# Fitting a minibinder to the helical surface of 30S ribosomal protein S23

This site on 30S ribosomal protein S23 posed a problem of mixed chemistry: its leucines lay among glutamines, hydroxyl groups and carboxylates. A binder had to cover nonpolar surface without stripping water from polar groups and leaving them unpaired. All structures here were predicted, and every effect on binding was computed from them rather than measured.

Target sequence: MRRKHHDLRLWQESMILVREIYEATEKFPRDEVYSLTNQMRRAAISVPSNIAEGAGRMGPKEFLQFLSIARGSLSELDTQIILAKDLGYLNDTRNIQNRIERIFSLFGGLMNSLKGKVAN

Starting minibinder, 89 residues: DDEEEYEELMNELWRLFFKILRNPSPKDIKKFIKVAKKLVKKFGKKNLHAVKLVAAMVRFLAKLFPGYSEYFKEFFDFLEEFLKKAAKQ

Computed backbone of the complex, before any changes:
């Protein structure tokens, strides 16, 4: 049986982002403990995790709360990508940044739709 | 142990970093600089990547919040002295 969030384009794109972040961070310096690698991976995982948590709740109000948390994690990851590029750990970030922008757009659409339901 | 302390300090640094990004305050910036200096002082000789990361985080905030430059100057003065001492070894 499929779960509700499995049909969300937002969740699907965020799961792809997790894989891309794990792949991109594989070549980061290995002497890190709670370094940029761990922080980026944690932020990436938090996005689909909070989408799924919110989708499992009983109404749009709670779903919006978890979507807000998930969107915040995406924003943190975006900042960490800028830092990783500044440090020379990442060279070409276009694919990842394009995916992040697409996910922000999907957050906007879903959250606006849910806000319409709460207002009614 | 040293690894546990590094983990705790780094987690606090990131928490303060994003807190300051959302809403800068003298209190949070002072605490952020204190944690940043402690990380560099305790772990910087053996972990150059940590020094570079902490410095990049401070530089990022300093560029965004020039009105708080005196607090960030404290860190850069400290870092200059730390690097000078490290170069003598």
């Amino acid at each position: 049986m499929r779960r509700k969030h499995h049909d969300l384009r937002l969740w699907q794109e965020s799961m792809i982002l997790v894989r891309e972040i794990y792949e991109a961070t594989e070549k980061f310096p290995r002497d890190e403990v709670y370094s940029l690698t761990n922080q980026m991976r944690r932020a990436a995982i938090s996005v689909p995790s909070n989408i799924a948590e919110g989708a499992g709740r009983m109404g749009p109000k709670e779903f919006l709360q978890f979507l807000s948390i998930a969107r915040g994690s995406l924003s943190e990851l975006d900042t960490q990508i800028i830092l990783a590029k500044d440090l020379g750990y990442l060279n070409d970030t276009r694919n990842i940044q394009n995916r992040i922008e697409r996910i922000f757009s999907l957050f906007g659409g879903l959250m606006n739709s849910l806000k319409g339901k709460v207002a009614n | 142990d040293d690894e546990e302390e590094y983990e705790e300090l780094m987690n606090e640094l990131w928490r303060l970093f994003f807190k300051i990004l959302r809403n800068p305050s003298p209190k949070d910036i002072k605490k952020f600089i204190k944690v940043a200096k402690k990380l560099v002082k305790k772990f910087g000789k053996k972990n150059l990547h940590a020094v570079k990361l902490v410095a990049a985080m401070v530089r990022f905030l300093a560029k965004l919040f020039p009105g708080y430059s005196e607090y960030f100057k404290e860190f850069f003065d400290f870092l200059e002295e730390f690097l000078k001492k490290a170069a003598k070894q």

At the outset, binder helix 1 laid Trp14, Phe17 and Phe18 against the target's helices, while helix 3 contributed His49, Leu53, Ala56 and Phe60. All mutations below were in the binder.

## His49→Ser and Leu64→Val

His49→Ser with Leu64→Val was predicted to improve binding. The histidine had rested against target Pro29 and Asp31 and hydrogen-bonded to Tyr89; the smaller serine sat against Asp31 and Glu32, plausible neighbours for a hydroxyl. Position 64 made no lasting contact either way, and binder Glu7 left target Tyr34. Neither mutation could be credited alone, and both passed into the current lead.

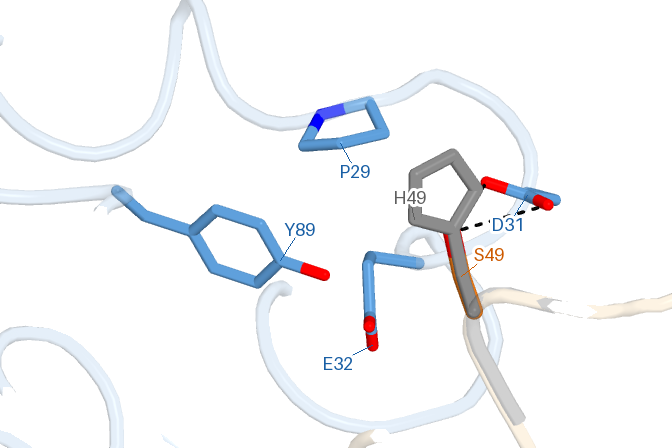
His49→Ser beside target Pro29, Asp31, Glu32 and Tyr89, with the old side chain gray, the new one orange and target residues blue. Only one of the repeated predictions is pictured each time, with dashes for its possible hydrogen bonds; the text goes by what most predictions agree on, which may be fewer bonds.

## Trp14→Thr and Asn47→Lys

Predicted affinity decreased sharply with Trp14→Thr and Asn47→Lys. The indole had spanned target Leu36, Gln39, Gln80 and Leu83, while the binder's loop residue Asn47 met target Asp31. The variant could not be placed reliably, perhaps because threonine was too short to cover that patch.

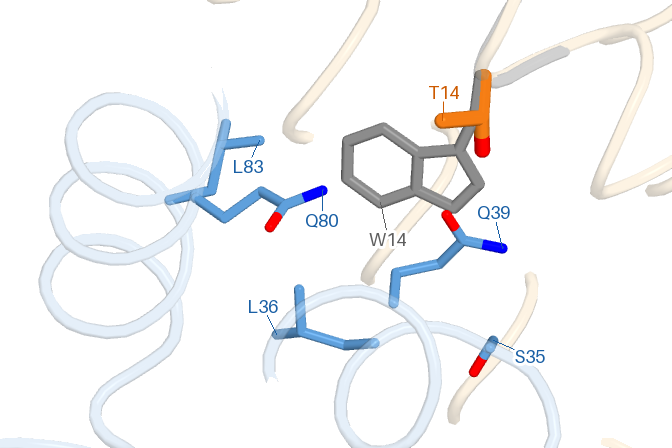
Trp14→Thr laid onto the earlier pose, with target Ser35, Leu36, Gln39, Gln80 and Leu83.

## Leu53→Phe and Ala56→Glu

Together, Leu53→Phe and Ala56→Glu were predicted to impair binding severely. Binder Leu53 had contacted target Ser35 and Leu36, and binder Ala56 had faced target Leu87. No dependable complex emerged. Extra bulk may have crowded helix 3, and a carboxylate would be costly to bury against leucine.

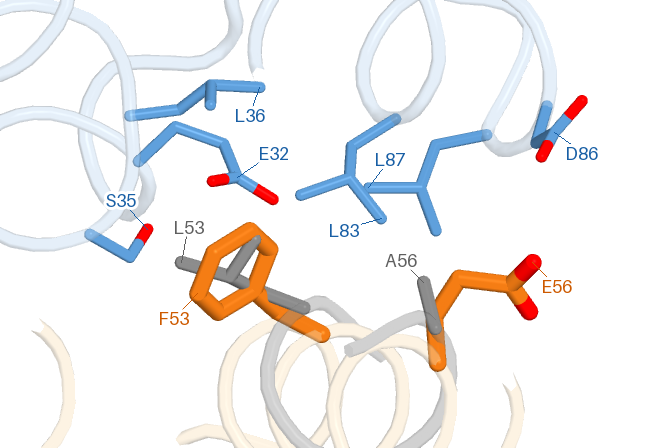
Leu53→Phe and Ala56→Glu near target Ser35, Leu36 and Leu87.

## Ala56→Gly and Phe60→Val

Ala56→Gly plus Phe60→Val greatly decreased predicted affinity. The alanine's contact with target Leu87 disappeared, as did the ring's coverage of Thr79, Ile82 and Leu83; both replacements merely grazed Leu83. Binder Trp14 gained a hydrogen bond to the target's Ser35 backbone, apparently too little to offset lost nonpolar contact and glycine's tendency to loosen helices.

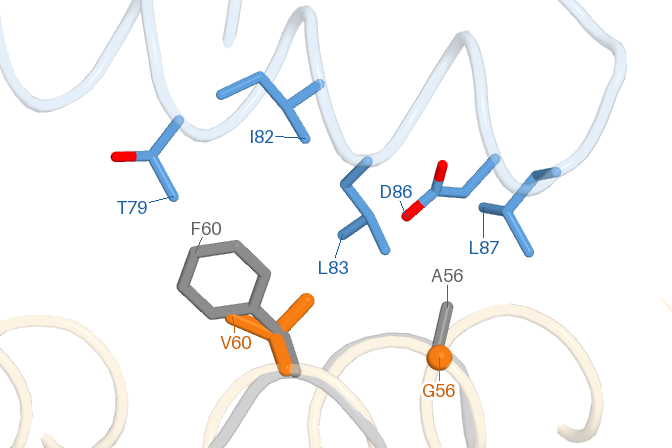
Phe60→Val and Ala56→Gly facing target Thr79, Ile82, Leu83 and Leu87.

## Glu3→Ile, Trp14→Ser and Phe17→His

A large decrease in predicted affinity followed Glu3→Ile, Trp14→Ser and Phe17→His, all in helix 1. The binder docked differently: Ile3 found target Arg30 and Val33, binder Ser14 met target Tyr22, and binder His17 had no steady partner. Replacing the rings that had covered target Leu83 probably undermined the original orientation.

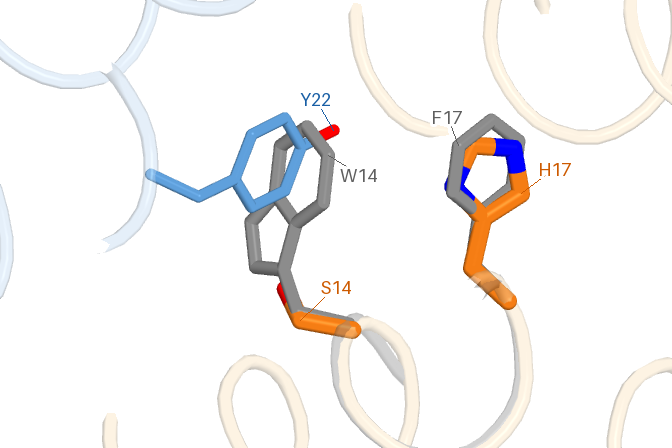
Trp14→Ser and Phe17→His with target Tyr22, the old binder laid onto the new pose.

## Tyr6→Lys and Ser49→Lys

The pair Tyr6→Lys and Ser49→Lys was predicted to impair binding. Position 49 exchanged target Asp31 and Glu32 for Pro29, while position 6, in helix 1, went from brushing target Tyr34 and Ser35 to brushing Asp31. Neither lysine formed a salt bridge, despite the nearby acids.

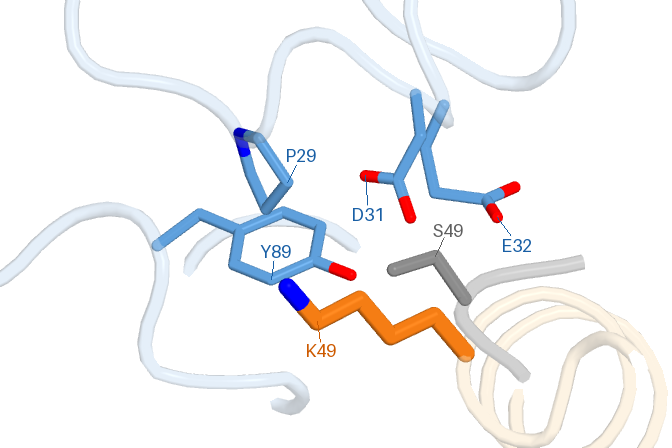
Ser49→Lys among target Pro29, Asp31, Glu32 and Tyr89.

## Trp14→Asn, Phe18→Met and Asn47→Phe

With Trp14→Asn, Phe18→Met and Asn47→Phe, predicted affinity decreased steeply. Binder Phe18 had lain across target Glu76, Thr79 and Gln80, adjoining the tryptophan's patch. Losing both rings may explain why no convincing arrangement remained; the loop mutation's effect could not be separated.

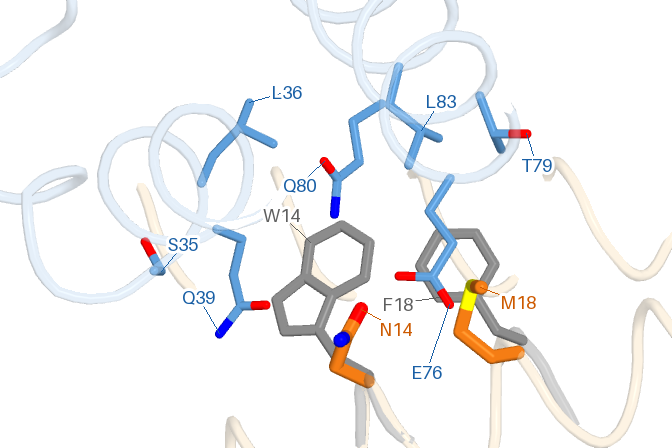
Trp14→Asn and Phe18→Met laid onto the earlier pose, near target Leu36, Gln39, Glu76 and Gln80.

## Glu7→Tyr, Leu21→Ser and Ala56→Phe

Glu7→Tyr, Leu21→Ser and Ala56→Phe were predicted to impair binding greatly, leaving the binder's placement uncertain. In helix 1, Glu7 had lacked a steady partner and Leu21 had only skimmed target Thr79. Suspicion therefore fell on position 56, where a ring may not have fitted the methyl's space against target Leu87.

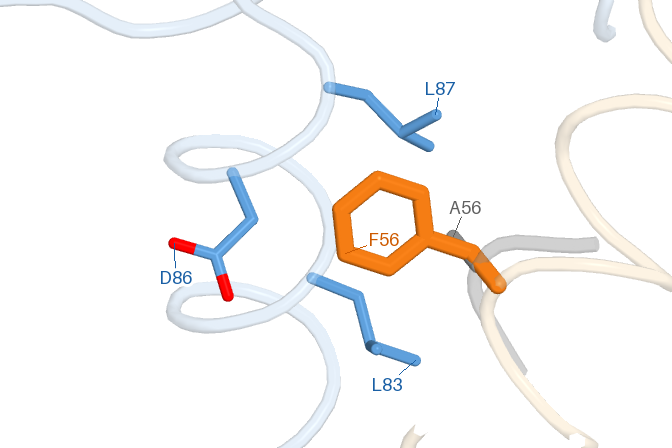
Ala56→Phe beside target Leu83, Asp86 and Leu87.

## Arg22→Gly and Leu53→Gly

Computed affinity decreased markedly after Arg22→Gly and Leu53→Gly. The arginine had only brushed target Glu76, whereas the leucine had covered Ser35 and Leu36. No reliable docking survived, possibly reflecting both lost contact and the flexibility of glycine in helices 1 and 3.

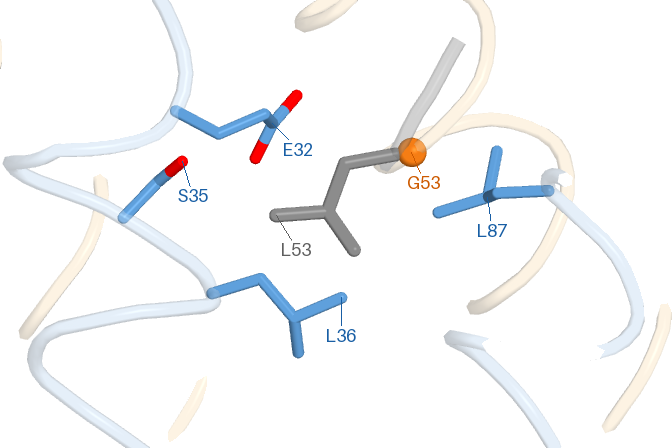
Leu53→Gly with target Glu32, Ser35, Leu36 and Leu87.

## Trp14→Gln, Phe60→Leu and Ser69→Ala

Combining Trp14→Gln, Phe60→Leu and Ser69→Ala was predicted to impair binding badly, and gave no trustworthy complex. Binder Ser69, in helix 4, had made no steady contact. The two rings had converged on target Leu83 from separate helices, making their removal the likelier cause.

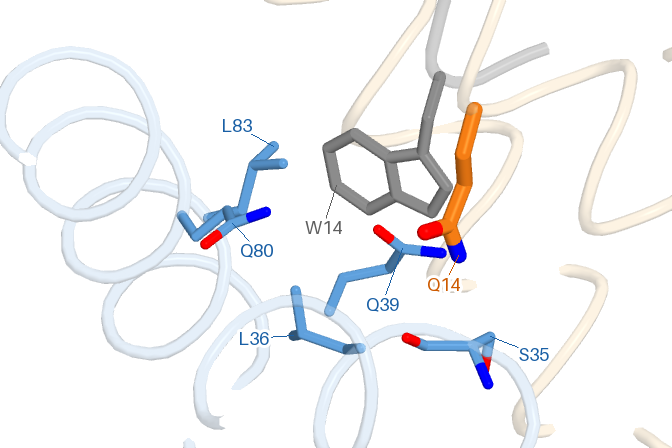
Trp14→Gln near target Leu36, Gln39, Gln80 and Leu83.

## Trp14→Ser and Phe18→Ala

Trp14→Ser with Phe18→Ala brought a large decrease in predicted affinity. These positions, a helical turn apart, had shared target Gln80 and together reached from Leu36 to Glu76. Such small replacements presumably could not fill that space, and the binder found no well-defined position.

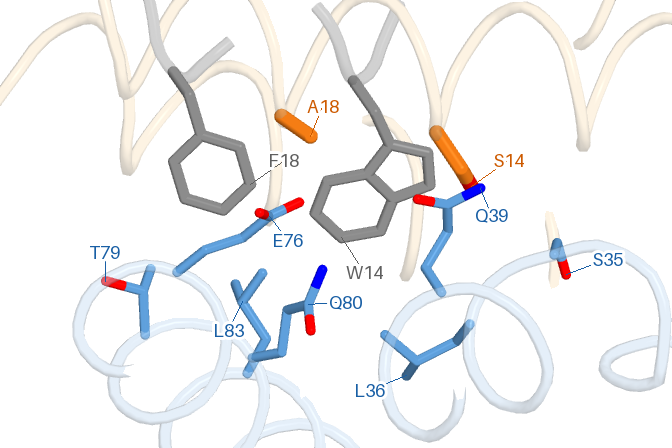
Trp14→Ser and Phe18→Ala opposite target Leu36, Glu76, Gln80 and Leu83.

## Val35→Leu, Asn47→Phe and Phe82→Trp

Val35→Leu, Asn47→Phe and Phe82→Trp were predicted to improve binding greatly. In the binder's loop, Phe47 kept the contact with target Asp31 and added Tyr34, an aromatic partner. Binder Glu3 and Glu7 also closed onto that tyrosine, and binder Trp14 gained a hydrogen bond to target Ser35.

Positions 35 and 82, in binder helices 2 and 4, made no steady target contact before or after, though their larger side chains may have adjusted the fold. The new ring offered the most direct explanation, but this variant did not isolate it. All three mutations entered the current lead.

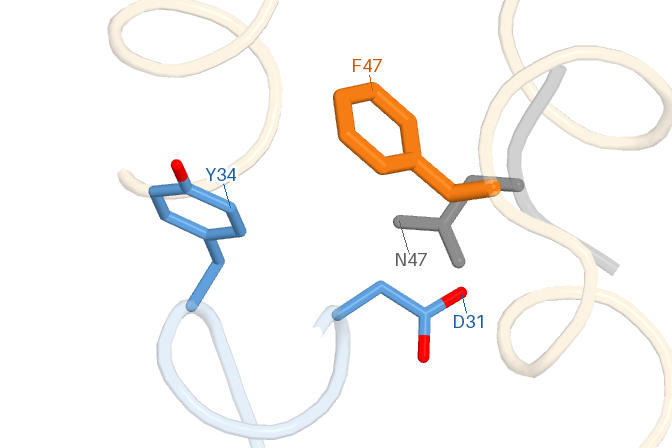
Asn47→Phe beside target Asp31 and Tyr34.

## Asp1→Ser, Phe18→Met and Pro26→Glu

Against this lead, Asp1→Ser, Phe18→Met and Pro26→Glu sharply decreased predicted affinity. Methionine retained target Glu76 but lost Thr79 and Gln80, and the salt bridge from binder Arg22 to target Glu76 disappeared. Positions 1 and 26 had no lasting target contacts, suggesting that a flexible chain substituted poorly for the flat ring.

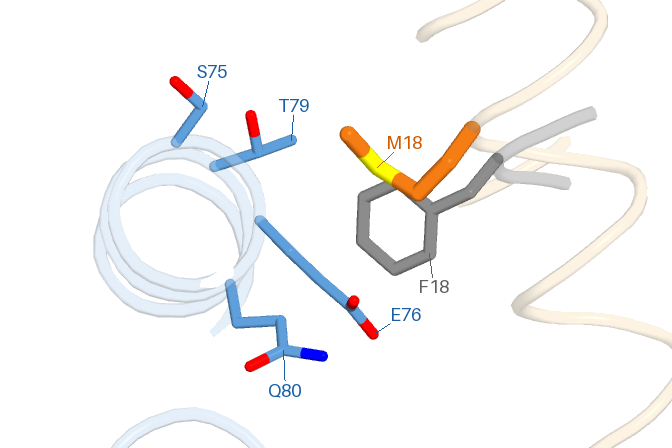
Phe18→Met facing target Ser75, Glu76, Thr79 and Gln80.

## Trp14→Gln, Phe47→Trp and Ala56→Val

The variant carrying Trp14→Gln, Phe47→Trp and Ala56→Val showed a steep decrease in modelled affinity. It removed the indole that bonded to target Ser35 while enlarging the residues facing target Tyr34 and Leu87. Without a credible complex, the contacts could not apportion blame.

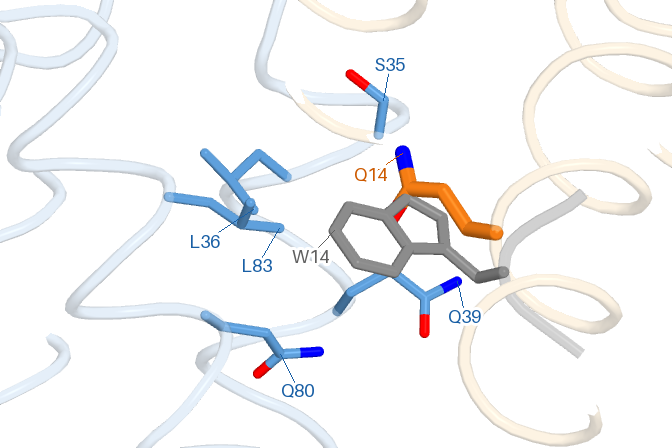
Trp14→Gln among target Ser35, Leu36, Gln39, Gln80 and Leu83.

## Phe18→Leu, Lys52→Glu and Phe60→Leu

Phe18→Leu, Lys52→Glu and Phe60→Leu were expected to impair binding severely, with no clear binding mode. Both rings had contacted target Thr79, while the helix 3 lysine had skimmed Leu87. Leucine preserved hydrophobicity, so ring shape may have mattered, although the charge reversal could also have contributed.

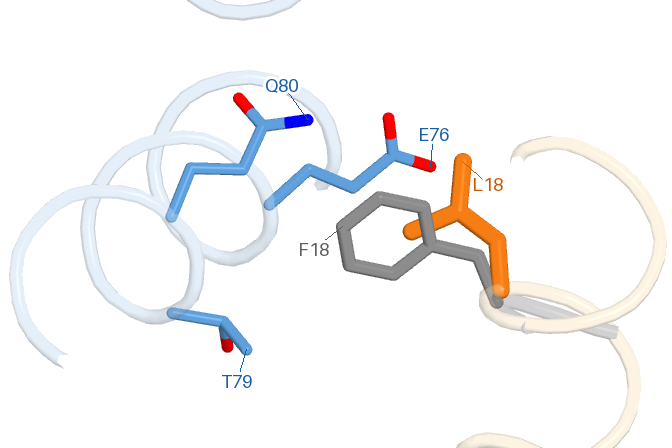
Phe18→Leu laid onto the earlier pose, with target Glu76, Thr79 and Gln80.

## Glu7→Lys, Phe17→Leu and Lys52→Arg

Predicted affinity decreased with Glu7→Lys, Phe17→Leu and Lys52→Arg. The arginine gained hydrogen bonds to target Tyr89 and the Leu87 backbone. However, position 7 lost its hydrogen bond to target Asn38, position 17 left target Thr79 and only grazed Leu83, and binder Arg22 lost its salt bridge. These losses apparently outweighed the gains.

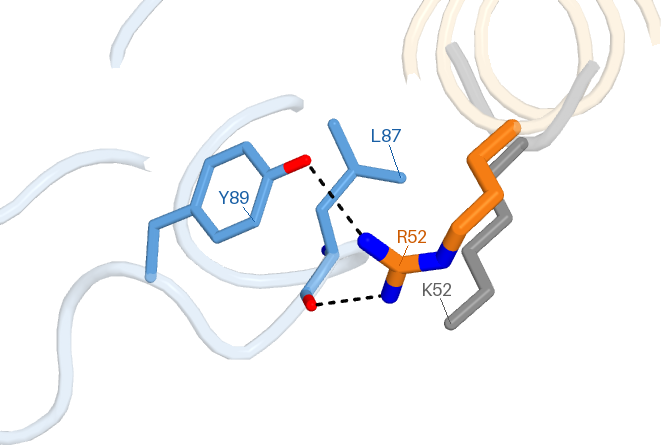
Lys52→Arg beside target Leu87 and Tyr89.

## Trp14→Asn and Leu48→Pro

Trp14→Asn with Leu48→Pro left predicted affinity essentially unchanged, and the current lead stood. Asparagine gave up target Ser35, Leu36 and Leu83 but stayed against Gln39 and hydrogen-bonded to Gln80. In the loop, proline lost the backbone hydrogen bond to target Asp31. Meanwhile, the binder's Met10 backbone bonded to target Gln39, and binder Phe60 reached target Ile82. These gains, or a stiffer loop, may have compensated for the missing indole.

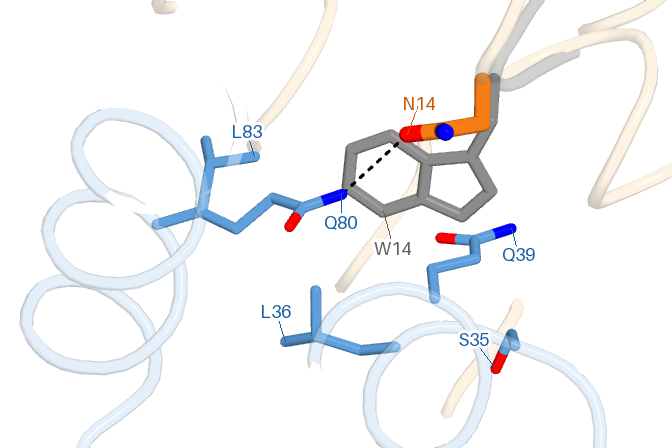
Trp14→Asn with target Ser35, Leu36, Gln39, Gln80 and Leu83.

## Trp14→Asn and Phe18→Met

Pairing Trp14→Asn with Phe18→Met was predicted to impair binding greatly. Both rings around target Gln80 were gone, and the binder could not be positioned with confidence. Asparagine's earlier tolerance may thus have depended on an intact binder Phe18, on Pro48, or on both.

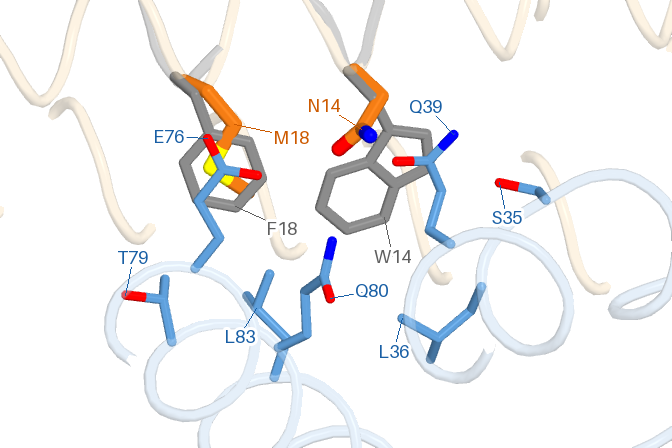
Trp14→Asn and Phe18→Met laid onto the earlier pose, beside target Gln39, Thr79, Gln80 and Leu83.

## Phe47→Asn and Lys52→Arg

Phe47→Asn and Lys52→Arg together decreased predicted affinity. Arginine again bonded to target Leu87 and Tyr89, but the restored asparagine lost Tyr34 and scarcely reached Asp31. Hydrogen bonds from binder Trp14 and Leu48 also vanished, consistent with Phe47 helping to seat its neighbours, although the arginine was never tested alone.

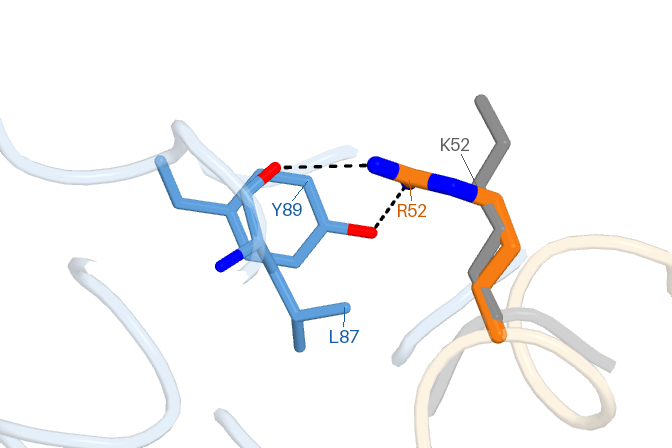
Lys52→Arg near target Leu87 and Tyr89.

## The design with Val35→Leu, Asn47→Phe, His49→Ser, Leu64→Val and Phe82→Trp

The best design overall carried these five mutations, with a confidently modelled interface and far higher predicted affinity than the start.

Final sequence: DDEEEYEELMNELWRLFFKILRNPSPKDIKKFIKLAKKLVKKFGKKFLSAVKLVAAMVRFLAKVFPGYSEYFKEFFDFLEEWLKKAAKQ

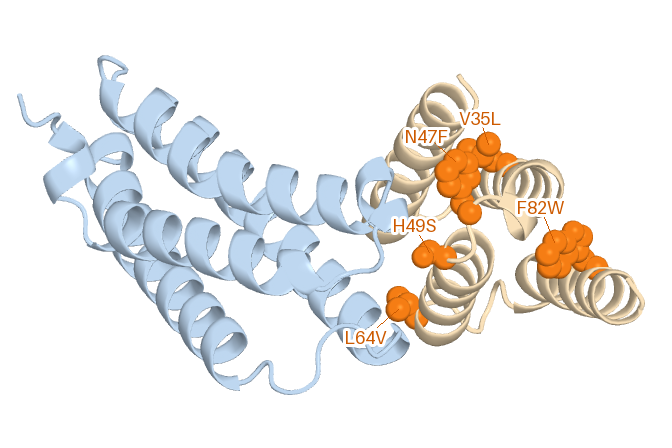
The whole final complex, target pale blue and binder pale orange, with side chains that differ from the start as orange spheres.

## What this target wants from a binder

The predictions favored an aromatic centre, with binder Phe17, Phe18 and Phe60 around target Thr79 and Leu83. Binder Trp14 extended that cover to target Leu36 and Gln39, though asparagine was tolerated there in one combination. Helix 3 fared best with Leu53 against target Leu36 and the small Ala56 against target Leu87.

At the rim, they favored binder Phe47 beside target Tyr34, and a small polar residue at 49, where serine hydrogen-bonded to target Asp31. Binder Glu7 and Asn11 supplied hydrogen bonds to target Asn38 and Gln39, while binder Arg22 and Arg59 formed salt bridges with target Glu76 and Asp86.

With the caution that mutations always came in groups, the predictions argued against replacing the central phenylalanines, resizing positions 53 and 56, putting glycine in the contacting helices, or adding lysine simply because target acids lay nearby.